# A minibinder for haloacid dehalogenase, swap by swap

The target is haloacid dehalogenase from unclassified Candidatus Micrarchaeota.

Target sequence: MNLEKIIDEITKELEAREKRQDFMLQKTRLIVRDCARAIKFLHANDFKQAKELAKKLDAQVKELRENDESFENIAFTAYQEYAEAKALLALLEKANVPDYKQLGIPWLPYLSGLADCVGELRRALQLALREGKREDAEYYFKKMNELYDELMVLKFASSLVGALKRKQDVLRSQVEQARSEMLRH

Starting binder sequence: NREADRLLLRAAALLADLEKFQSLQQYDLENDEAFFEAESTFNQLLDVREEVRAHEDVEQEDKEDFEEKFEKLEAIFKEVAATFEEEQERRGQ

Backbone model:
């Protein structure tokens, strides 16, 4: 009976898969951490450090993407946070937001990241108003409405779009709260 | 460390989920379900907070990053909870 040989072969395969899982977990965690740091730099107007970190993130995400077969659920959060950070950087520079093909990531985490970015835009709008930079606040509010309008076209059950559905539910409040903030200043 | 990485990813996911409720206003809280989902997320985050604090393999920088974001969201959740309580009193007629 060759069961021992079969078990040995399976053991080696599981050990290899375990090493790939460890790699995916570690890289995902580091990307998520660096995305959070990039967003913090953006709100502090430290574009130099945010851009340096974004370049590092581009390489890290490309590496994660090349290795994410069978580990897409682990990698999802990294792609979502990356999309949020890259979108916020582009918006605060008043440049075009890159699409998921340009970022090299799957479209579902990309959309989820864009939804989260609406909240970060509201924070940027609030900071701009406090600094008396109403023109910047008006730009951010316009972009919040544009993102809201496009994201709300997607009307699908959470079984198809996962967490995106719940993120859509809060977008109306984000836009309406920003509208009230613009009227008060 | 695999265990630390899994914990920090779970923490990040809960923080992101709770963050979506930070903008809820009184008119949004007419639906009790939204508040109870935020409360459930916050309670899970409290448990994760204790795990992060106690974990010997979580780097100090990561513990500090978590605490900073947690404290911000805790303050926001408390404001949301106060707003929800006011709306319940208004509707308790």
């Amino acid at each position: 009976m060759n069961l021992e040989k079969i078990i040995d072969e399976i053991t080696k395969e599981l050990e290899a898969r375990e090493k790939r899982q460890d790699f995916m977990l570690q890289k995902t965690r580091l990307i998520v951490r660096d995305c959070a740091r990039a967003i913090k730099f953006l709100h502090a107007n430290d574009f130099k450090q945010a851009k340096e970190l974004a370049k590092k993130l581009d390489a890290q995400v490309k590496e994660l993407r090349e290795n994410d077969e069978s580990f897409e659920n682990i990698a999802f959060t990294a792609y979502q946070e990356y999309a949020e950070a890259k979108a916020l950087l582009a918006l605060l520079e008043k440049a075009n937001v890159p699409d998921y093909k340009q970022l090299g990531i799957p479209w579902l985490p990309y959309l989820s990241g864009l939804a989260d970015c609406v909240g970060e835009l509201r924070r940027a709008l609030q900071l701009a108003l406090r600094e008396g930079k109403r023109e910047d606040a008006e730009y951010y509010f316009k972009k919040m409405n544009e993102l809201y309008d496009e994201l709300m076209v997607l009307k699908f059950a959470s079984s198809l779009v996962g967490a995106l559905k719940r993120k859509q539910d809060v977008l109306r409040s984000q836009v309406e709260q920003a509208r009230s903030e613009m009227l008060r200043h | 460390n695999r265990e630390a990485d899994r914990l920090l990813l779970r923490a990040a996911a809960l923080l992101a989920d709770l963050e979506k409720f930070q903008s809820l206003q009184q008119y949004d809280l007419e639906n009790d379900e939204a508040f109870f989902e935020a409360e459930s997320t916050f309670n899970q985050l409290l448990d994760v907070r204790e795990e992060v604090r106690a974990h010997e393999d979580v780097e100090q920088e990561d513990k500090e990053d978590f605490e900073e974001k947690f404290e911000k969201l805790e303050a926001i959740f408390k404001e949301v909870a106060a707003t929800f309580e006011e709306e319940q009193e208004r509707r308790g007629q």

All structures and binding outcomes here are computational predictions, not experimental measurements.

## Contacts with the target's T28–R37 stretch

Trial 1 makes the swap E61D in the starting design. Binder E61, on helix 3, forms a salt bridge with target R37. The result is a predicted loss, and the variant cannot be placed reliably on the target. Aspartate keeps the charge but is one methylene shorter, so reach may be what matters here.

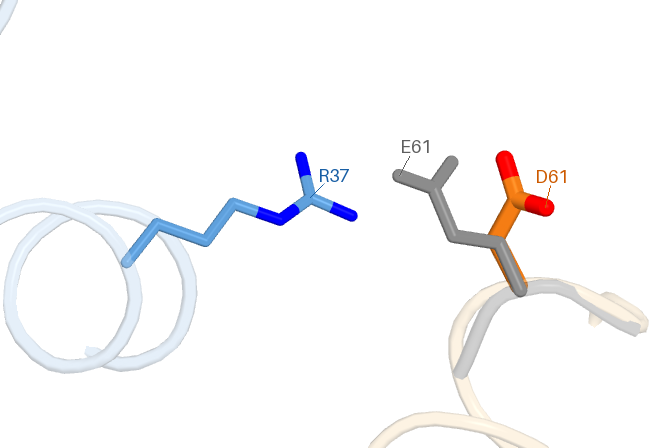
E61D laid onto the earlier design's pose, with the old side chain in gray, the new one in orange and target R37 in blue. In every panel, a dashed line is a polar contact in that particular model; the description keeps to bonds found in a majority of the models.

Trial 2 tries L9T on binder helix 1, where leucine rests against target T28 and R29. This too is a predicted loss, with no dependable binding pose. Threonine is smaller, more polar and less suited to a helix, and probably cannot reproduce leucine's packing.

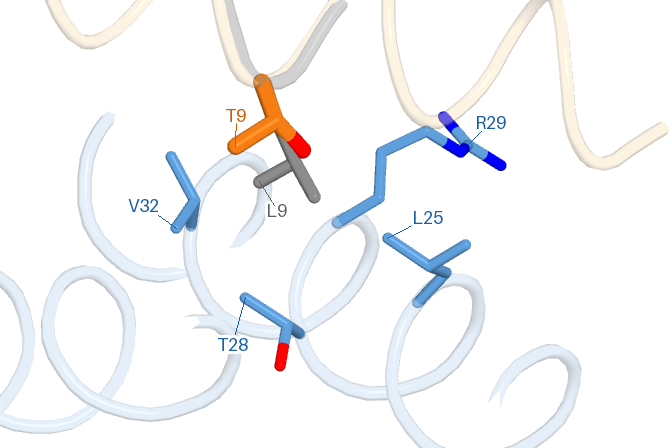
L9T laid onto the earlier design's pose, with target L25, T28, R29 and V32.

## The C-terminal end of binder helix 1

In trial 3, S23T replaces a serine that hydrogen-bonds to target Q174, lies against it, and has a backbone hydrogen bond with target S173. Predicted binding is essentially unchanged, so the starting design remains the running best. T23 is modelled against target R122 instead, with hydrogen bonds that include a backbone one. The new contacts seem to be worth about as much as the old.

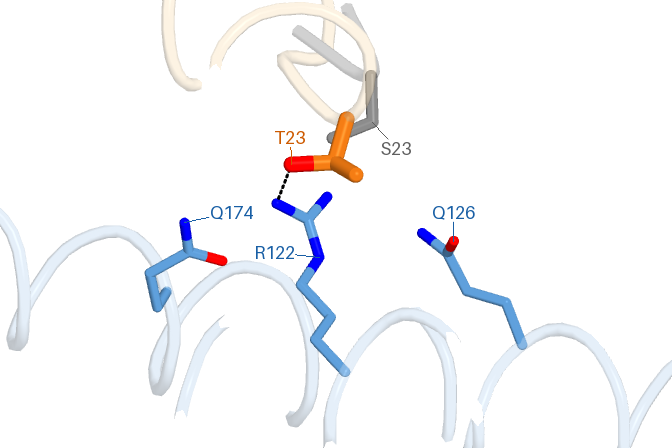
S23T with the old binder laid onto the new pose, showing target R122, Q126 and Q174.

Trial 4, Q25Y, replaces a glutamine that touches and hydrogen-bonds to target Q177. It brings a predicted gain and becomes the running best. Y25 itself has no persistent contact with the target, but binder Y27 now lies against target S173 and E176. Binder E19 no longer sits near the like-charged target E120, while binder S23 and D28 lose their hydrogen bonds to target S173. The benefit is probably indirect, arising from how this end of the helix settles.

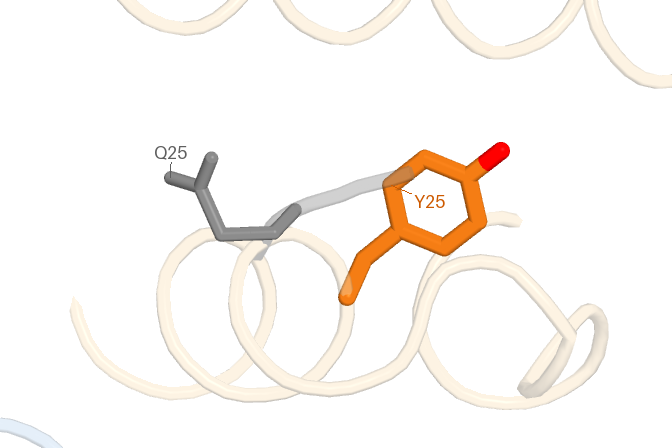
Q25Y with the old binder laid onto the new pose and no target residue close enough to draw.

## Along binder helix 1 and at the periphery

Trial 5 makes D5Y. The binder's aspartate sits against target L25, Q26 and R29 and forms a salt bridge with that arginine. A large predicted loss follows, and the complex has no trustworthy pose. Removing the charge and adding a bulky ring could both contribute.

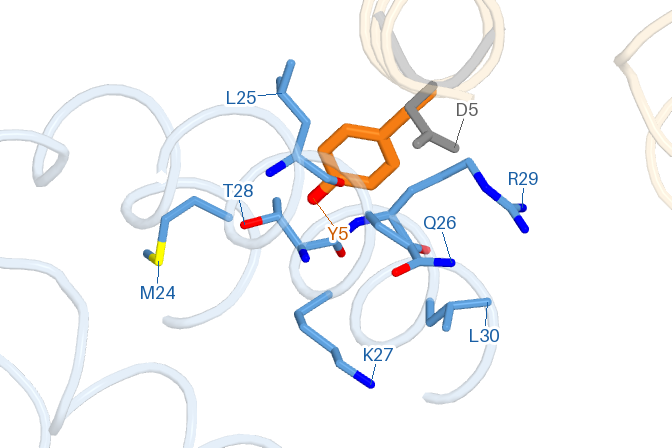
D5Y laid onto the earlier design's pose, with target residues including L25, Q26 and R29.

Trial 6, A16K, changes a mid-helix alanine that has no steady contact with the target. The outcome is a predicted gain, and K16 joins Y25 in the running best. The lysine forms salt bridges with target E81, E84 and D116 and also presses against D116. Its length and positive charge likely let it use an acidic patch that alanine cannot reach.

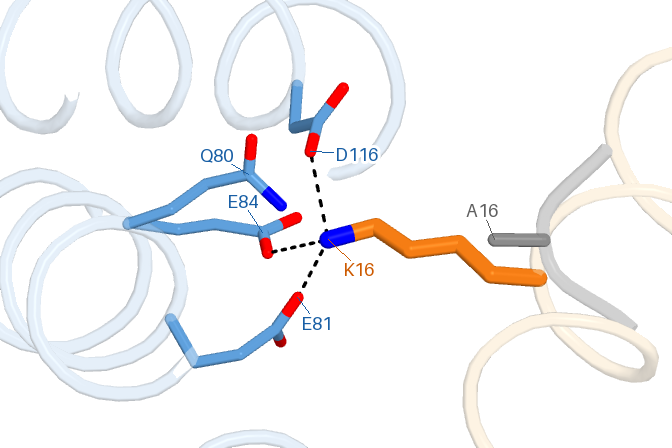
A16K with target Q80, E81, E84 and D116.

Trial 7 combines N1S/F84Y, at the binder's N-terminus and on helix 3. Neither original residue makes lasting contact with the target. The pair is neutral in the prediction and is not kept. S1 and Y84 also stay out of the interface, which plausibly explains the lack of effect.

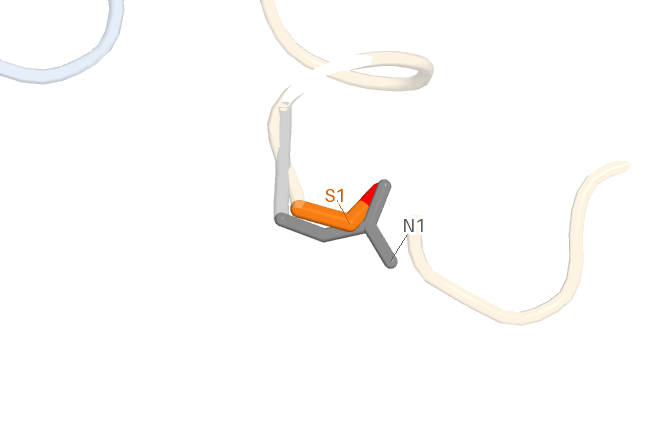
N1S, with no target residue close enough to draw.

Trial 8 makes L9F. In the running best, this leucine nestles against target T28, R29 and V32. The predicted loss is large, and no reliable pose emerges. Since phenylalanine is also hydrophobic, the site appears to select for shape as well, and a rigid ring may not fit where leucine does.

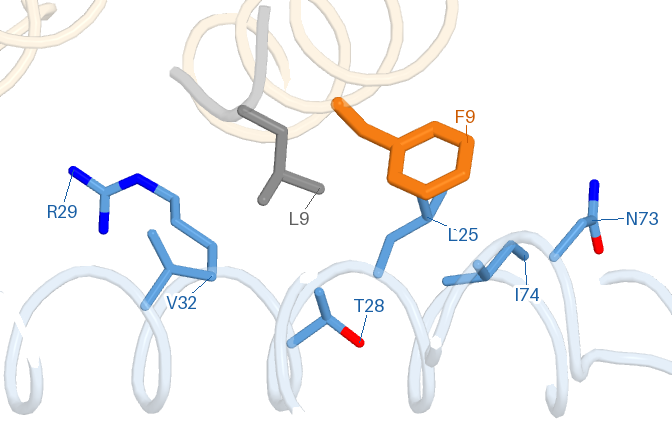
L9F with target L25, T28, R29, V32, N73 and I74.

In trial 9, L24I alters a binder leucine that leans on target V170. Predicted binding holds about level, and L24 stays. Isoleucine touches V170 too, suggesting that this hydrophobic contact tolerates a change in branching.

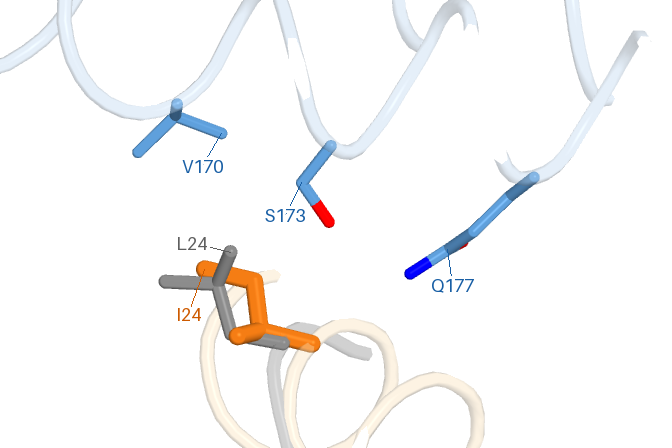
L24I with target V170, S173 and Q177.

## The binder residue opposite target R29

Trial 10, D5V, replaces the aspartate that pairs with target R29 and touches target L25 and Q26. It gives a predicted loss. Valine still meets L25 and R29, but the salt bridge and the Q26 contact are gone. Elsewhere, binder R6 loses its hydrogen bond to target Q21 and binder E61 stops packing against target R37, while binder S23 gains a hydrogen bond to target Q174. Nonpolar contact alone seems a poor substitute for the charge pair.

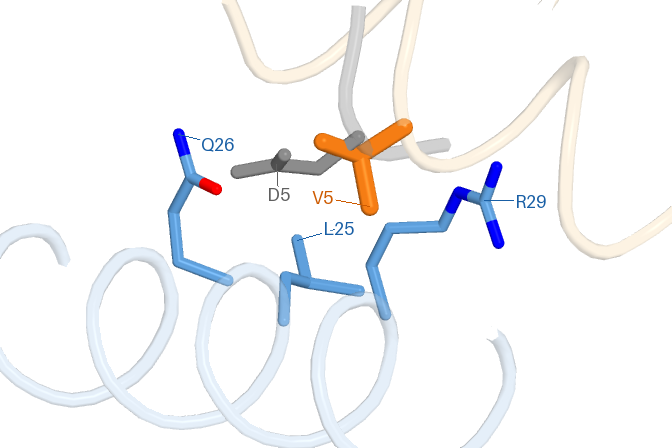
D5V with target L25, Q26 and R29.

Trial 11 repeats D5Y, now with K16 in the binder and with D5 making the same contacts to target L25, Q26 and R29. The swap is a predicted loss, though less severe than in trial 5. Tyrosine lies against all of those residues and hydrogen-bonds to Q26, but offers R29 no opposite charge. Target R37 also loses its packing with binder E61 and its salt bridge with binder D65. Together with D5V, this points to the negative charge as the likely asset at position 5, and D5 stays.

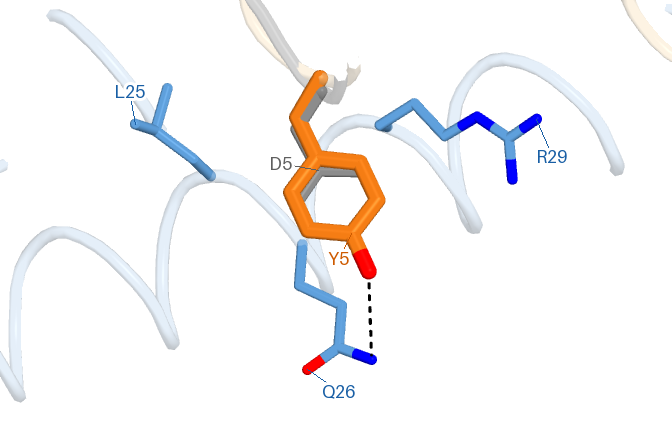
D5Y with target L25, Q26 and R29.

## The target's R166–Q177 stretch

Trial 12 reverses a charge on helix 1 with K20E. The binder's lysine rests against target V170. The swap produces a large predicted gain and enters the running best. E20 keeps the V170 contact and forms salt bridges with target R166 and K167. Binder D17 now pairs with R166 as binder E37 lets go of it, and binder S23 gains a hydrogen bond to target Q174. An acid probably suits this basic patch much better than lysine does, enough to outweigh its closeness to the negatively charged target D116.

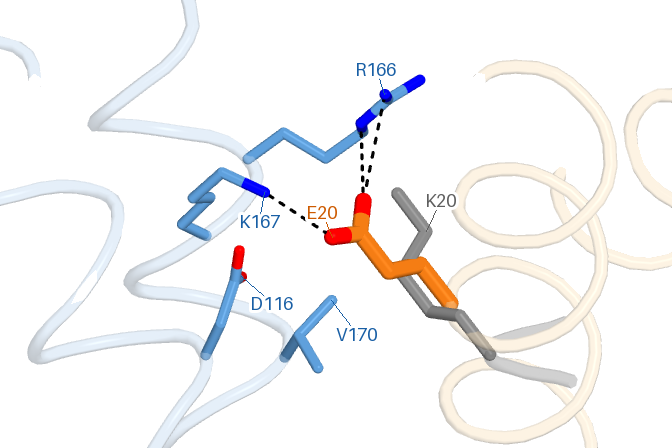
K20E with target D116, R166, K167 and V170.

Trial 13 combines S23V/K72E. Binder S23 at this point hydrogen-bonds to target S173, Q174 and Q177, while binder K72, on helix 3, lies near the like-charged target R123. The pair yields a predicted gain, and both swaps are carried forward. V23 fits against S173 and Q174 and keeps a backbone hydrogen bond with Q177, whereas E72 only grazes R123. Better packing, relief of repulsion or both could be responsible, since neither swap is tested alone.

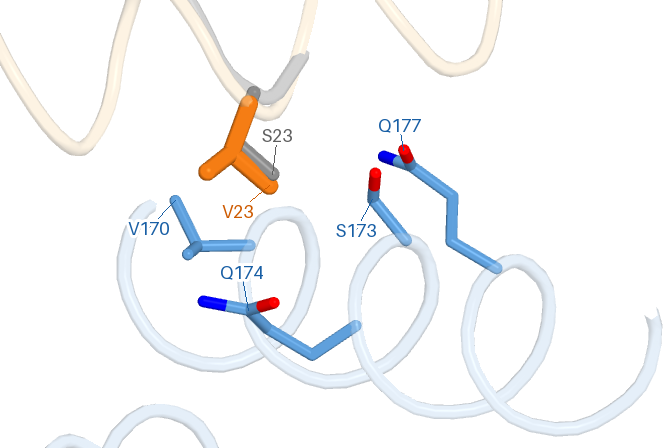
S23V with target V170, S173, Q174 and Q177.

## The patch around target T28 and V32

Trial 14 makes L9E, replacing the leucine that contacts target T28, R29 and V32. The result is a large predicted loss. E9 gives up those contacts and merely brushes target L25. Packing is also lost between binder R2 and target D22 and between binder D5 and target Q26. Binder E59 gains a salt bridge with target R33, and binder K16 is no longer close to target K167, but these changes evidently do not compensate. Despite the nearby R29, this spot seems to need nonpolar packing more than a charge.

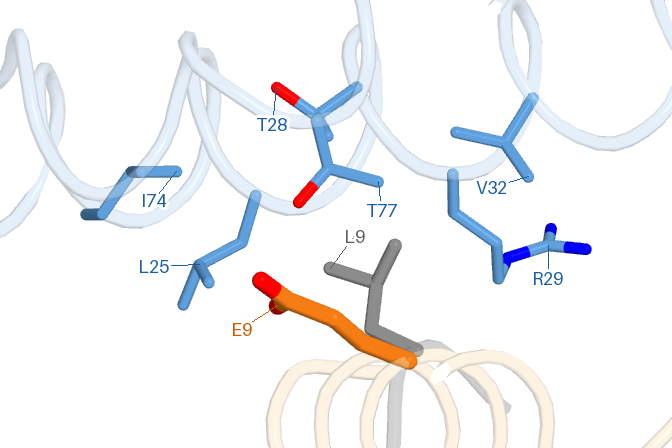
L9E with target L25, T28, R29, V32, I74 and T77.

Trial 15, L9W, puts tryptophan in place of the same leucine beside target T28, R29 and V32. Again the prediction is a large loss, so L9 stays. W9 retains only the T28 contact. Binder K16 no longer packs against target D116, and binder D62 loses its salt bridge with target R37. The large ring may keep the helix from seating properly, which would also fit the L9F result.

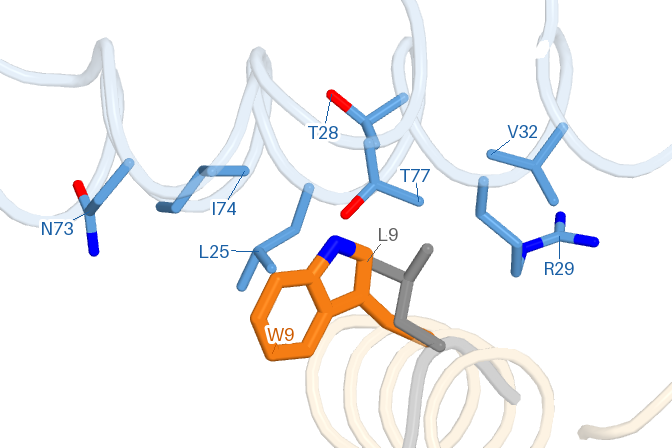
L9W with target L25, T28, R29, V32, N73, I74 and T77.

## Contacts with target Q21 and Q177

Trial 16 makes R6W on helix 1, where arginine hydrogen-bonds to target Q21 and lies along target L25. There is no appreciable predicted change, and R6 is retained. Tryptophan keeps the L25 contact and reaches target I74 but loses the hydrogen bond, apparently an even trade.

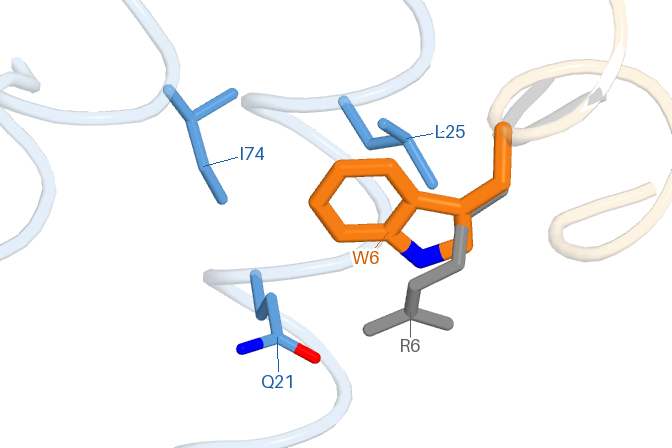
R6W with target Q21, L25 and I74.

Trial 17, Q26N, shortens a helix 1 glutamine that has only glancing contact with target Q177. The prediction stays about the same, and the swap is not adopted. N26 is just as loosely engaged with Q177, so side-chain length probably matters little here.

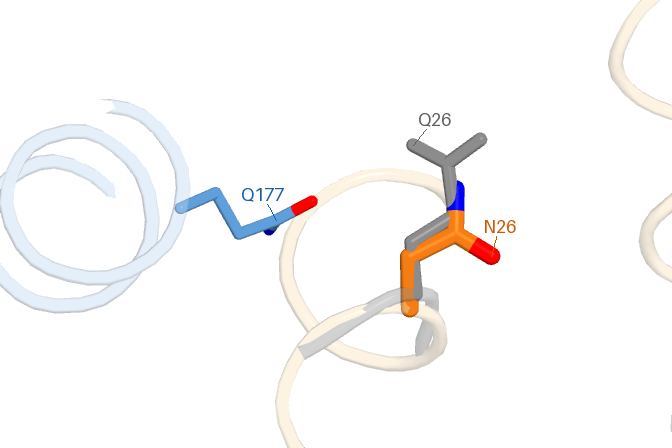
Q26N with target Q177.

## The whole interface

The overall best design is the running best from trial 13. It carries A16K/K20E/S23V/Q25Y/K72E and shows a large predicted gain over the start, with a confidently modelled interface.

Final binder sequence: NREADRLLLRAAALLKDLEEFQVLYQYDLENDEAFFEAESTFNQLLDVREEVRAHEDVEQEDKEDFEEKFEELEAIFKEVAATFEEEQERRGQ

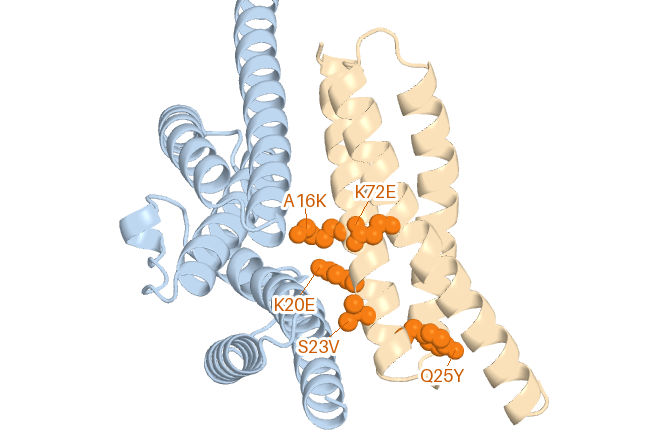
The final complex, with the target in pale blue, the binder in pale orange and side chains that differ from the start as orange spheres.

The predictions favor a binder whose helix 1 matches the target's charges patch by patch. That means aspartate at position 5 for target R29, lysine at 16 for target E81, E84 and D116, and glutamate at 20 for target R166 and K167, supported by binder D17. On helix 3, the binder's acidic E61, D62, D65 and E68 face the target's basic run of R29, R33, R37 and K40. Of these acids only position 61 is varied, and it favors the longer glutamate.

For packing, the predictions favor leucine at binder position 9 over every alternative tried. Position 24 accepts leucine or isoleucine against target V170, and binder V23 and Y27 cover the surface around target S173. Y25 appears to help indirectly, while V23 and E72 are supported only as a pair. The swaps tried at binder positions 1, 6, 26 and 84 make little difference.

The changes to avoid, by these predictions, are an aromatic, charged or small polar side chain at binder position 9, removal of the acid at 5, a shorter acid at 61, and a positive charge at 20 facing the target's basic patch.